Target, a fungal ferroxidase: MDTLVENLEDLGDTVDYSGFDVEYSSGVLTLKLGEAGTYVINKQPPNKQIWLSSPKSGPKRFDYDVDAGKWFYQRDDNTLDELLNRELSEIFQRELKVL

Starting design, a 78-residue minibinder: GRYNAFIMAEKDSDGNFDLDFNLIEVDSNTAVAELTVEGISKEEAREIARRLVRALASKGRVEAEDDKDDGFFIRLLL

Folding the sequences together gives this model.
Amino acid sequence: MDTLVENLEDLGDTVDYSGFDVEYSSGVLTLKLGEAGTYVINKQPPNKQIWLSSPKSGPKRFDYDVDAGKWFYQRDDNTLDELLNRELSEIFQRELKVL
Amino acid sequence: GRYNAFIMAEKDSDGNFDLDFNLIEVDSNTAVAELTVEGISKEEAREIARRLVRALASKGRVEAEDDKDDGFFIRLLL
Repeated sequence: MDTLVENLEDLGDTVDYSGFDVEYSSGVLTLKLGEAGTYVINKQPPNKQIWLSSPKSGPKRFDYDVDAGKWFYQRDDNTLDELLNRELSEIFQRELKVL
Repeated sequence: GRYNAFIMAEKDSDGNFDLDFNLIEVDSNTAVAELTVEGISKEEAREIARRLVRALASKGRVEAEDDKDDGFFIRLLL
């Protein structure tokens, strides 16, 4: 979470995007992207998961794979970093790596 | 202390929905209540979520929500 927050804050400083705002408060990361919508990302300790609400692809739950060191979406083997990087690259119309 | 309440429902491969509810104390990051309901319709998942929100809204407010065809997400901060 700390790395993601830092990278998103750096992204906000680099881009001129209307409505961009990043907040990490009470264990919840909120990324507001104006007309594109709002991402909400948080860890769920009882499930040992990360929950994502994406304005683009909807709600998703990710499980951690200690051997790969990555968070996997249980339905299609995509990872959290792949999803975020892909979706944000589409929104900003450039290749981005936030995680 | 303060609490986050999280509700998420996601459609499975069979077209049914799985709903999870976690009530988490912010300072300790520990669950104080949990509910899991699997294999239900979207209408059933929405009804469960509506009842949970109604029960919690007197103590807090909805901070985030998203509603898609394949799932929904609600967060309350108490």

The binder's strands lie against a target sheet bearing Val28, Val40, Trp51, Ser53 and Arg61, bordered by a short helix at Pro46 and a loop from Ser54 to Gly58. Every structure and binding effect here is predicted by computation, not measured. Each variant is built on the incumbent, the best design so far.

With p.Asp66Asn and p.Arg75Tyr, is binding tightened or loosened?

Prediction: Tightened, and this becomes the incumbent. Binder Asn66, on strand 4, keeps aspartate's hydrogen bond to target Ser53 and adds one to the Ser54 backbone, plausibly because an amide can donate as well as accept. Binder Tyr75 rests on target Val28, as arginine did. Either change could be responsible.

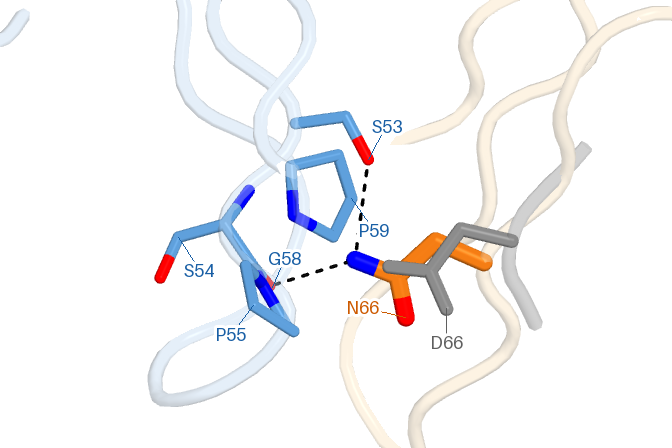
p.Asp66Asn by target Ser53, Ser54 and Pro59, with the old side chain gray, the new orange and the target blue. Throughout, dashed lines are the polar contacts of just the one model drawn; the text goes by what most predictions agree on, which may be fewer bonds.

Would p.Lys11Glu and p.Asp18Tyr help or hurt the interaction?

Prediction: Neither, really. Binder residue 11 holds target Arg75 through the backbone, which survives the charge reversal. Binder Tyr18 adds packing on target Arg61 and a hydrogen bond to Gln74, but binder Glu10 loses a salt bridge to target Arg75.

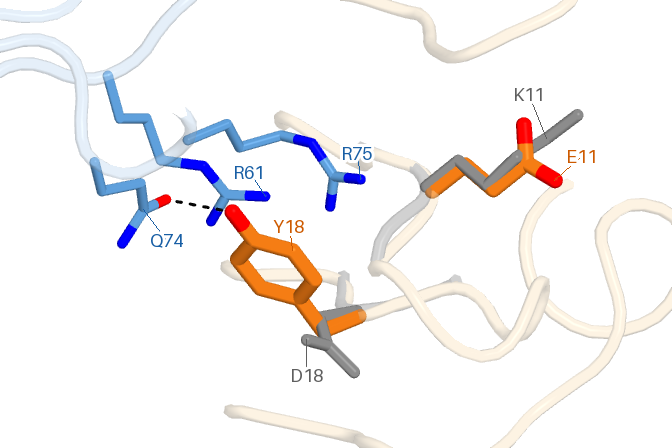
p.Lys11Glu and p.Asp18Tyr with target Arg61, Gln74 and Arg75.

Is the pair p.Ala64His and p.Leu76Met an upgrade over the incumbent?

Prediction: Yes, and both are kept. Binder Ala64 only grazed target Val40; the larger, polar histidine packs against Thr38 and Val40 and hydrogen-bonds to Ser53. Binder residue 76 has no lasting contact either way, so histidine is the likelier, though unproven, contributor.

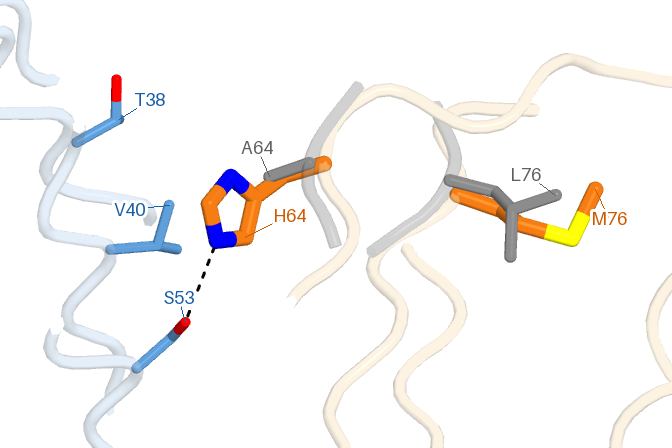
p.Ala64His and p.Leu76Met with target Thr38, Val40 and Ser53.

Would p.Asn4Ser, p.Phe6Leu and p.Phe72Gln make a stronger or weaker binder?

Prediction: Much weaker. On binder strand 1, the shorter Ser4 drops the hydrogen bond to target Ser26's backbone, and Leu6 misses target Val28, which phenylalanine covered. Binder Gln72 settles against target Pro59, but backbone bonds to target Arg61 and Arg75 vanish.

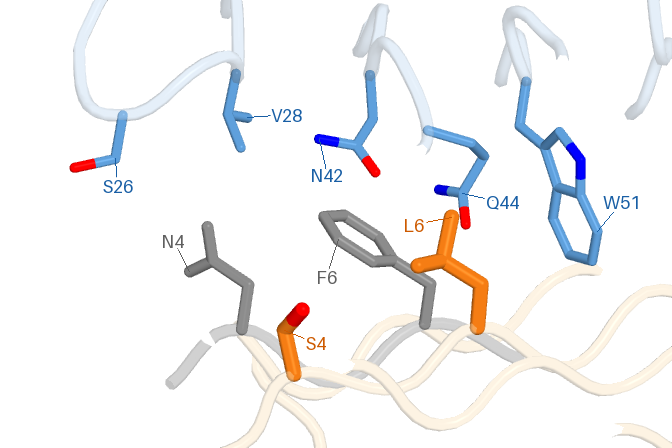
p.Asn4Ser and p.Phe6Leu with target Ser26, Val28 and Trp51.

Is the binder worse than the incumbent after p.Asp18Arg and p.Tyr75Leu?

Prediction: No, it binds about the same. Binder Arg18 brings a like charge near target Arg61 but preserves the backbone bond to it. Binder Leu75 only brushes target Val28, suggesting tyrosine's packing there is dispensable.

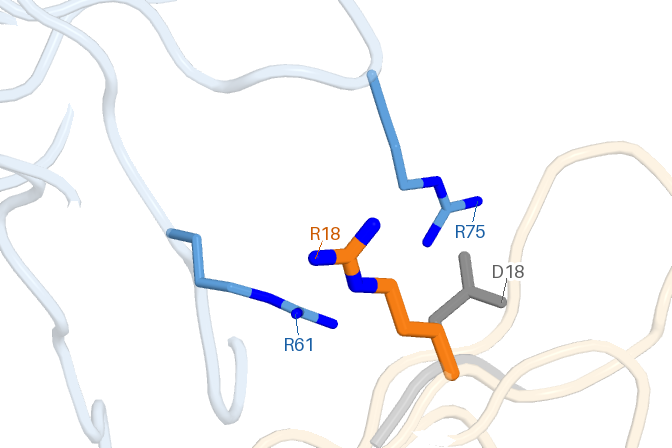
p.Asp18Arg with target Arg61 and Arg75.

Do p.Glu10Val and p.Phe72Ser tighten or loosen binding?

Prediction: They loosen it greatly. Binder Glu10 made a salt bridge to target Arg61 and a hydrogen bond to target Tyr73; valine can make neither and merely leans on Arg61. Binder Ser72 gains contact with target Pro59, but removing its ring may also disturb the binder's fold.

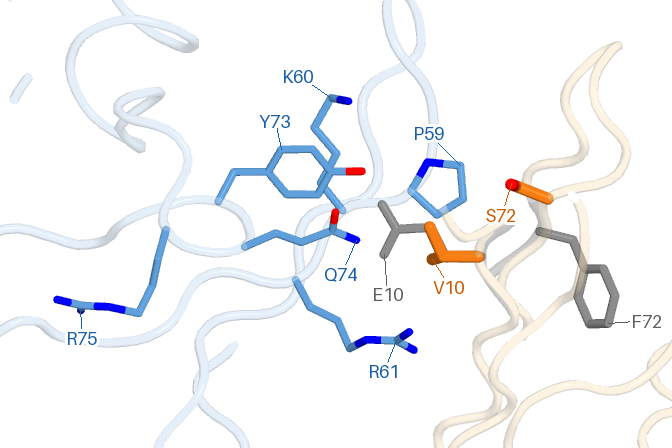
p.Glu10Val and p.Phe72Ser with target Pro59, Arg61 and Tyr73.

Would p.Met8Tyr and p.His64Ala help or hurt?

Prediction: Neither. Binder Tyr8 keeps methionine's packing around target Trp51 and adds hydrogen bonds to the Lys60 and Arg61 backbone. Binder Ala64 gives up histidine's contacts, and Glu10 loses its bridge to target Arg61, so gains and losses may cancel.

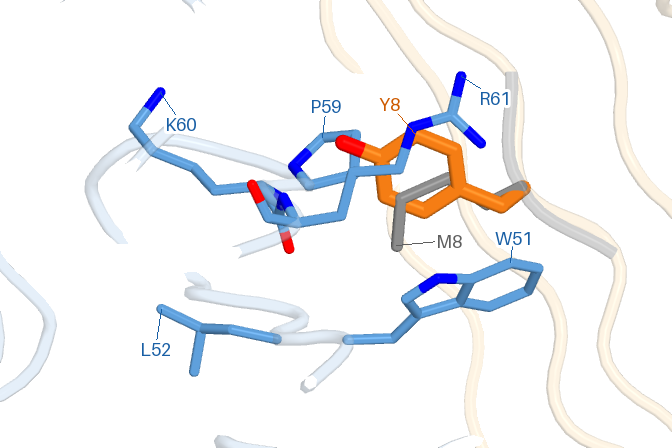
p.Met8Tyr with target Trp51, Pro59, Lys60 and Arg61.

Do p.Phe6Trp, p.Asp20Glu and p.Ala31Gly upgrade the incumbent?

Prediction: No, it's a sideways move. Binder Trp6 retains phenylalanine's contacts and reaches target Val40. Binder Glu20 still pairs with target Arg61 and takes over from binder Asn22 in bonding to target Asn47. Binder Gly31, lacking a methyl, nearly lets go of target Pro46.

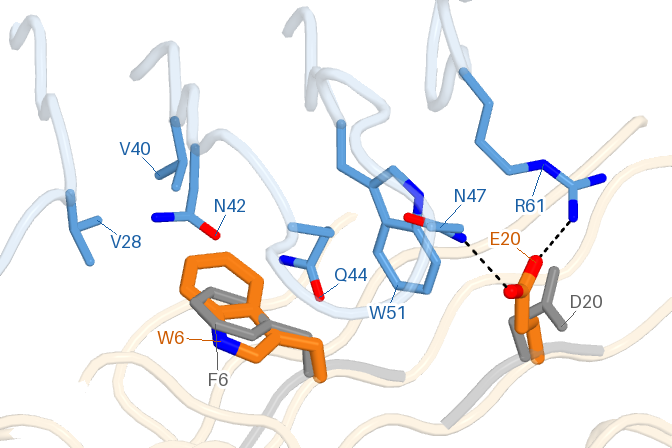
p.Phe6Trp and p.Asp20Glu with target Val40, Asn47, Trp51 and Arg61.

With p.Lys11Arg and p.Gly71Ser, would you call the binder stronger or weaker?

Prediction: Stronger, giving a new incumbent. On binder strand 5, Gly71 hardly met target Pro59; serine packs against it and hydrogen-bonds to its backbone. Binder Asn66, Lys68 and Phe73 also close in on that proline. Binder Arg11 just keeps its backbone bond, so serine seems the likelier cause.

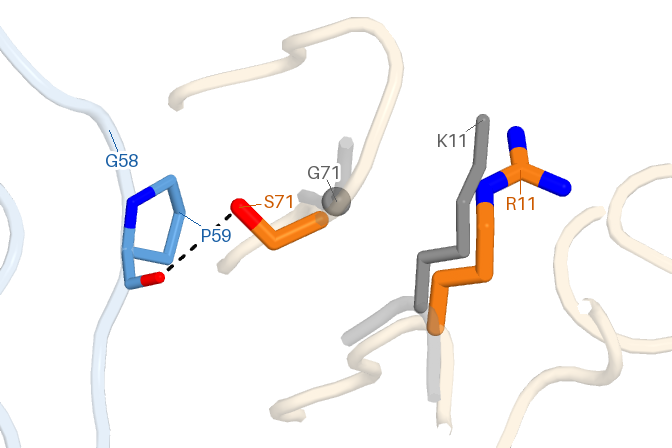
p.Lys11Arg and p.Gly71Ser with target Gly58 and Pro59.

Does the design bind worse after p.Arg11Gln and p.Asp12Leu?

Prediction: Yes, it binds worse. Binder residue 11 loses its backbone bond to target Arg75, and Leu12, like aspartate, only skims that residue. Farther off, binder Lys68 loses its hold on target Pro55 and Pro59, hinting at a wider shift.

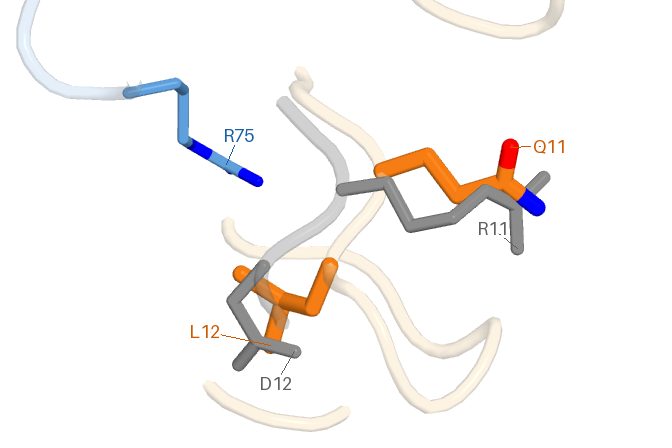
p.Arg11Gln and p.Asp12Leu with target Arg75.

With p.Met8Tyr and p.Asp18Glu, is binding tightened or loosened?

Prediction: Seemingly neither. Binder Tyr8 again bonds to target Arg61's backbone, and the longer Glu18 reaches that arginine for a salt bridge. Binder Glu10 loses its own, so the pairing is exchanged rather than added.

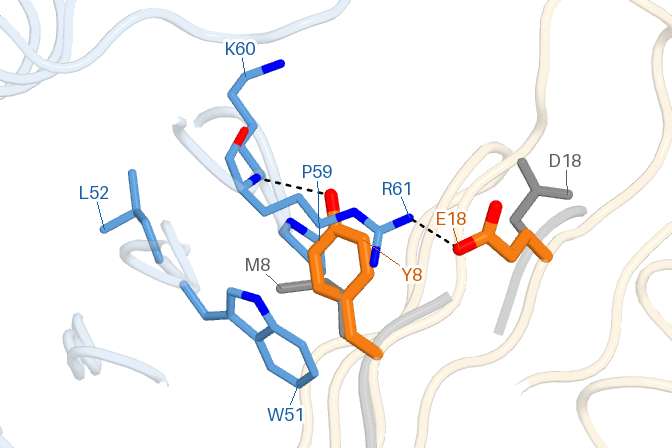
p.Met8Tyr and p.Asp18Glu with target Trp51 and Arg61.

Would p.Asn4Asp and p.Ala31Val help or hurt?

Prediction: Hurt. Binder Asp4 loses the bond to target Ser26's backbone, perhaps because a carboxylate cannot donate hydrogen. On binder strand 3, the bulkier Val31 meets target Pro45 instead of Pro46, and binder Ile24 shifts likewise.

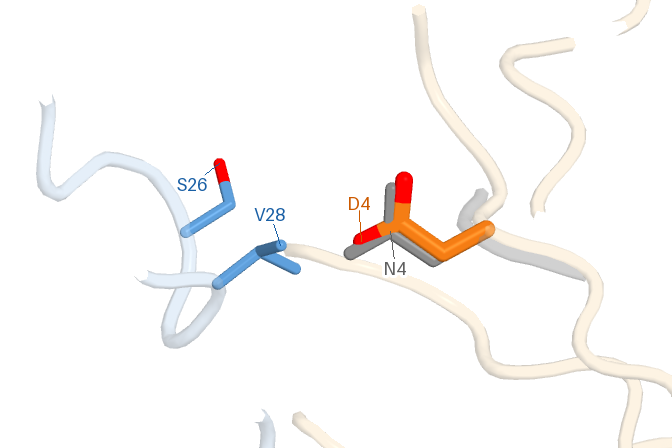
p.Asn4Asp with target Ser26 and Val28.

Is the combination of p.Phe6Thr, p.Asp12Trp and p.Ser71Ile an upgrade?

Prediction: No, it's a steep downgrade. Binder Thr6 hydrogen-bonds to target Asn42 and Gln44 but leaves Val28, apparently a poor trade for a broad ring. Binder Ile71 still touches target Pro59 but has no hydroxyl to bond with, and binder Trp12 makes only glancing contact.

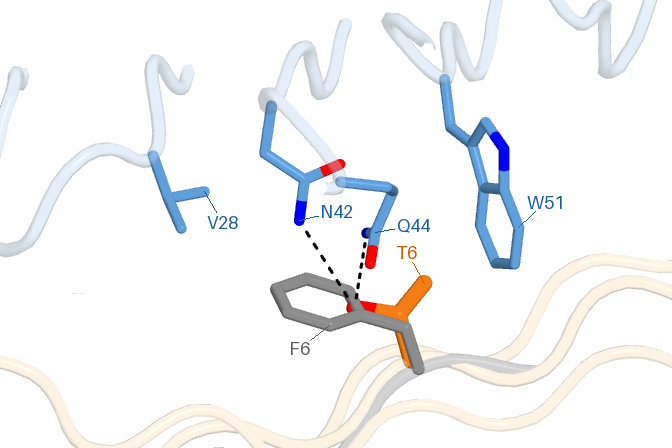
p.Phe6Thr with target Val28, Asn42, Gln44 and Trp51.

Would p.Phe6Met and p.Asn66Tyr leave the binder stronger or weaker?

Prediction: Far weaker. Binder Met6 keeps most of phenylalanine's packing but misses target Gln44. Binder Tyr66 lies on target Gly58 and Pro59, forfeiting the bonds to Ser53 and Ser54. Binder His64 and Lys68 lose hydrogen bonds too, suggesting the ring crowds this polar cluster.

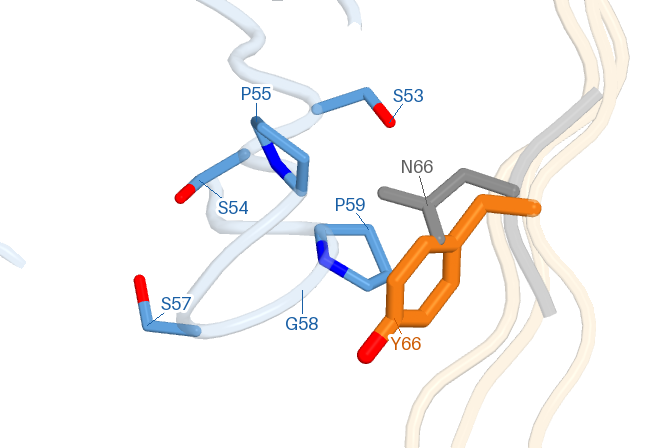
p.Asn66Tyr with target Ser53, Ser54, Gly58 and Pro59.

Is this a worse binder after p.Gly1Ser, p.Lys68Arg and p.Tyr75Leu?

Prediction: No, it binds better and replaces the incumbent. Binder Arg68 keeps lysine's bond to target Pro55's backbone and its packing on Gly58, but leaves Pro59. Binder Ser1 grazes target Ser26, and Leu75 has less contact with target Val28 than tyrosine had. These contacts do not explain the gain.

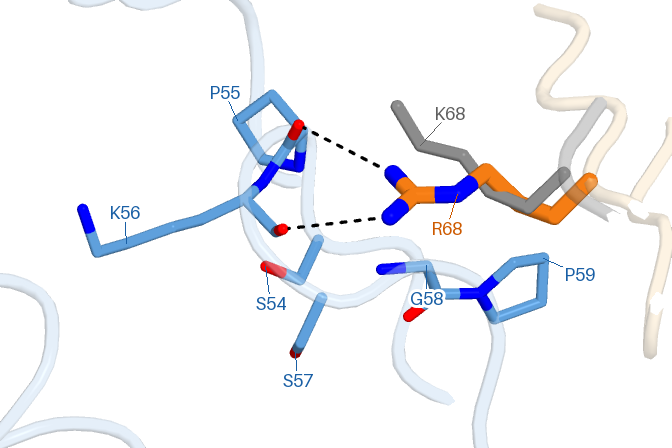
p.Lys68Arg with target Pro55, Gly58 and Pro59.

Do p.Asn29Asp, p.Arg68His and p.Ser71Gly tighten or loosen binding?

Prediction: They loosen it sharply. Binder His68, probably too short, loses the bond to target Pro55, while binder Gly71 all but releases target Pro59. Binder Asp29 gains packing on target Pro45, seemingly too little to offset the weakened hold around the loop.

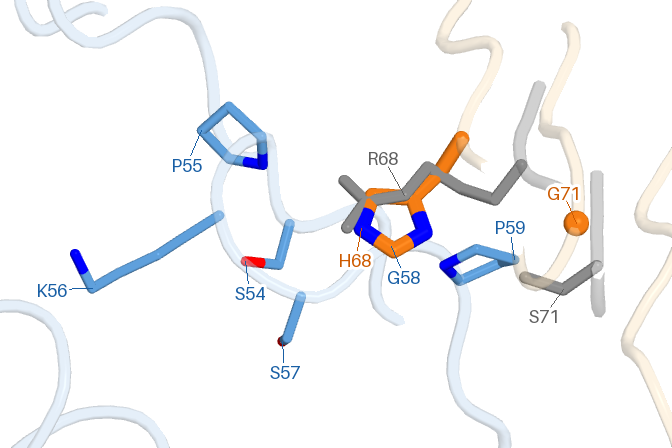
p.Arg68His and p.Ser71Gly with target Pro55, Ser57, Gly58 and Pro59.

Would p.Arg11Trp and p.Phe72Tyr help or hurt?

Prediction: Hurt. Binder Trp11 regains a backbone bond to target Arg75 that the incumbent lacks, but binder Asp18 loses its own to target Arg61. Binder residue 72 scarcely meets the target with either ring, so the cause is unclear.

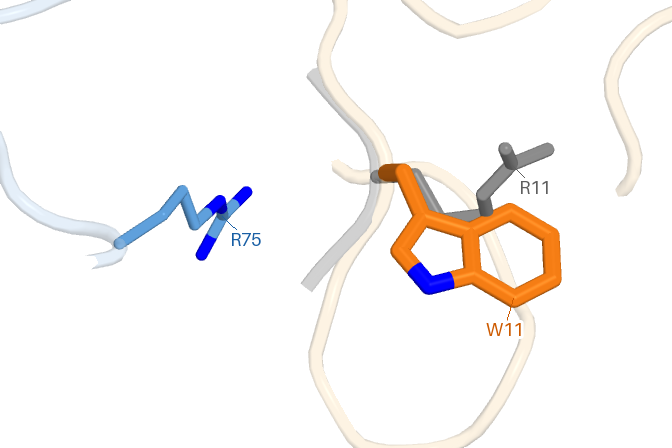
p.Arg11Trp with target Arg75.

Is the pair p.Glu34Asp and p.Phe73Tyr an upgrade?

Prediction: No, a sideways move. Binder Tyr73 keeps phenylalanine's packing, and its hydroxyl adds a bond to target Asn42. The shorter binder Asp34 no longer reaches target Pro46, possibly cancelling the benefit.

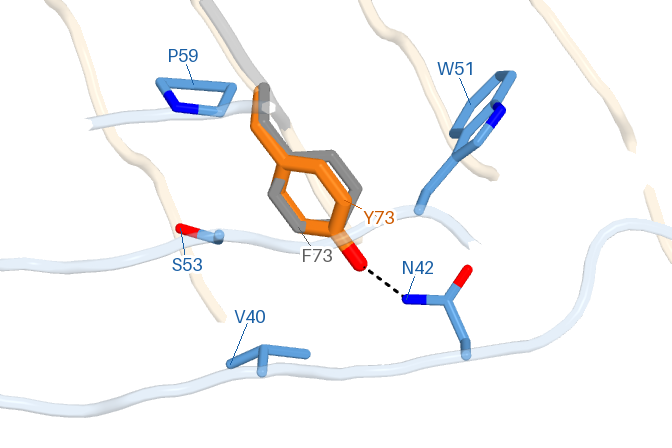
p.Phe73Tyr with target Val40, Asn42, Trp51, Ser53 and Pro59.

The best design is the incumbent established by p.Gly1Ser, p.Lys68Arg and p.Tyr75Leu, which also carries His64, Asn66, Ser71, Arg11 and Met76. It is predicted to bind far better than the start, with a confidently modelled interface.

Final design: SRYNAFIMAERDSDGNFDLDFNLIEVDSNTAVAELTVEGISKEEAREIARRLVRALASKGRVEHENDRDDSFFILMLL

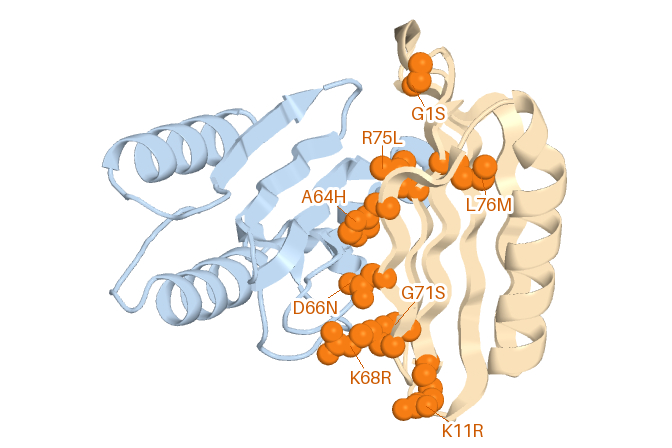
The final complex, target pale blue and binder pale orange, with side chains that differ from the start as orange spheres.

The predictions favor broad hydrophobic side chains across target Val28, Val40, Trp51 and Pro59: aromatics at binder positions 6 and 73, and methionine or tyrosine at 8. Target Arg61 suits acids at binder positions 10 and 20, while the side chain at 18 can vary. At the edges, binder Asn4 bonds to target Ser26, and binder Asn22, Ile24, Ala31 and Glu34 gather around target Pro46.

Along target Ser53 to Pro59, they favor well-fitted polar residues on the binder: histidine at 64, a compact amide at 66, long basic arginine or lysine at 68, and serine at 71. Since the changes came in groups, the warnings are inferences too: in the binder, avoid removing the ring at 6, the acid at 10 or the amide at 4, adding bulk at 66 or 71, shortening 68, and replacing Phe72.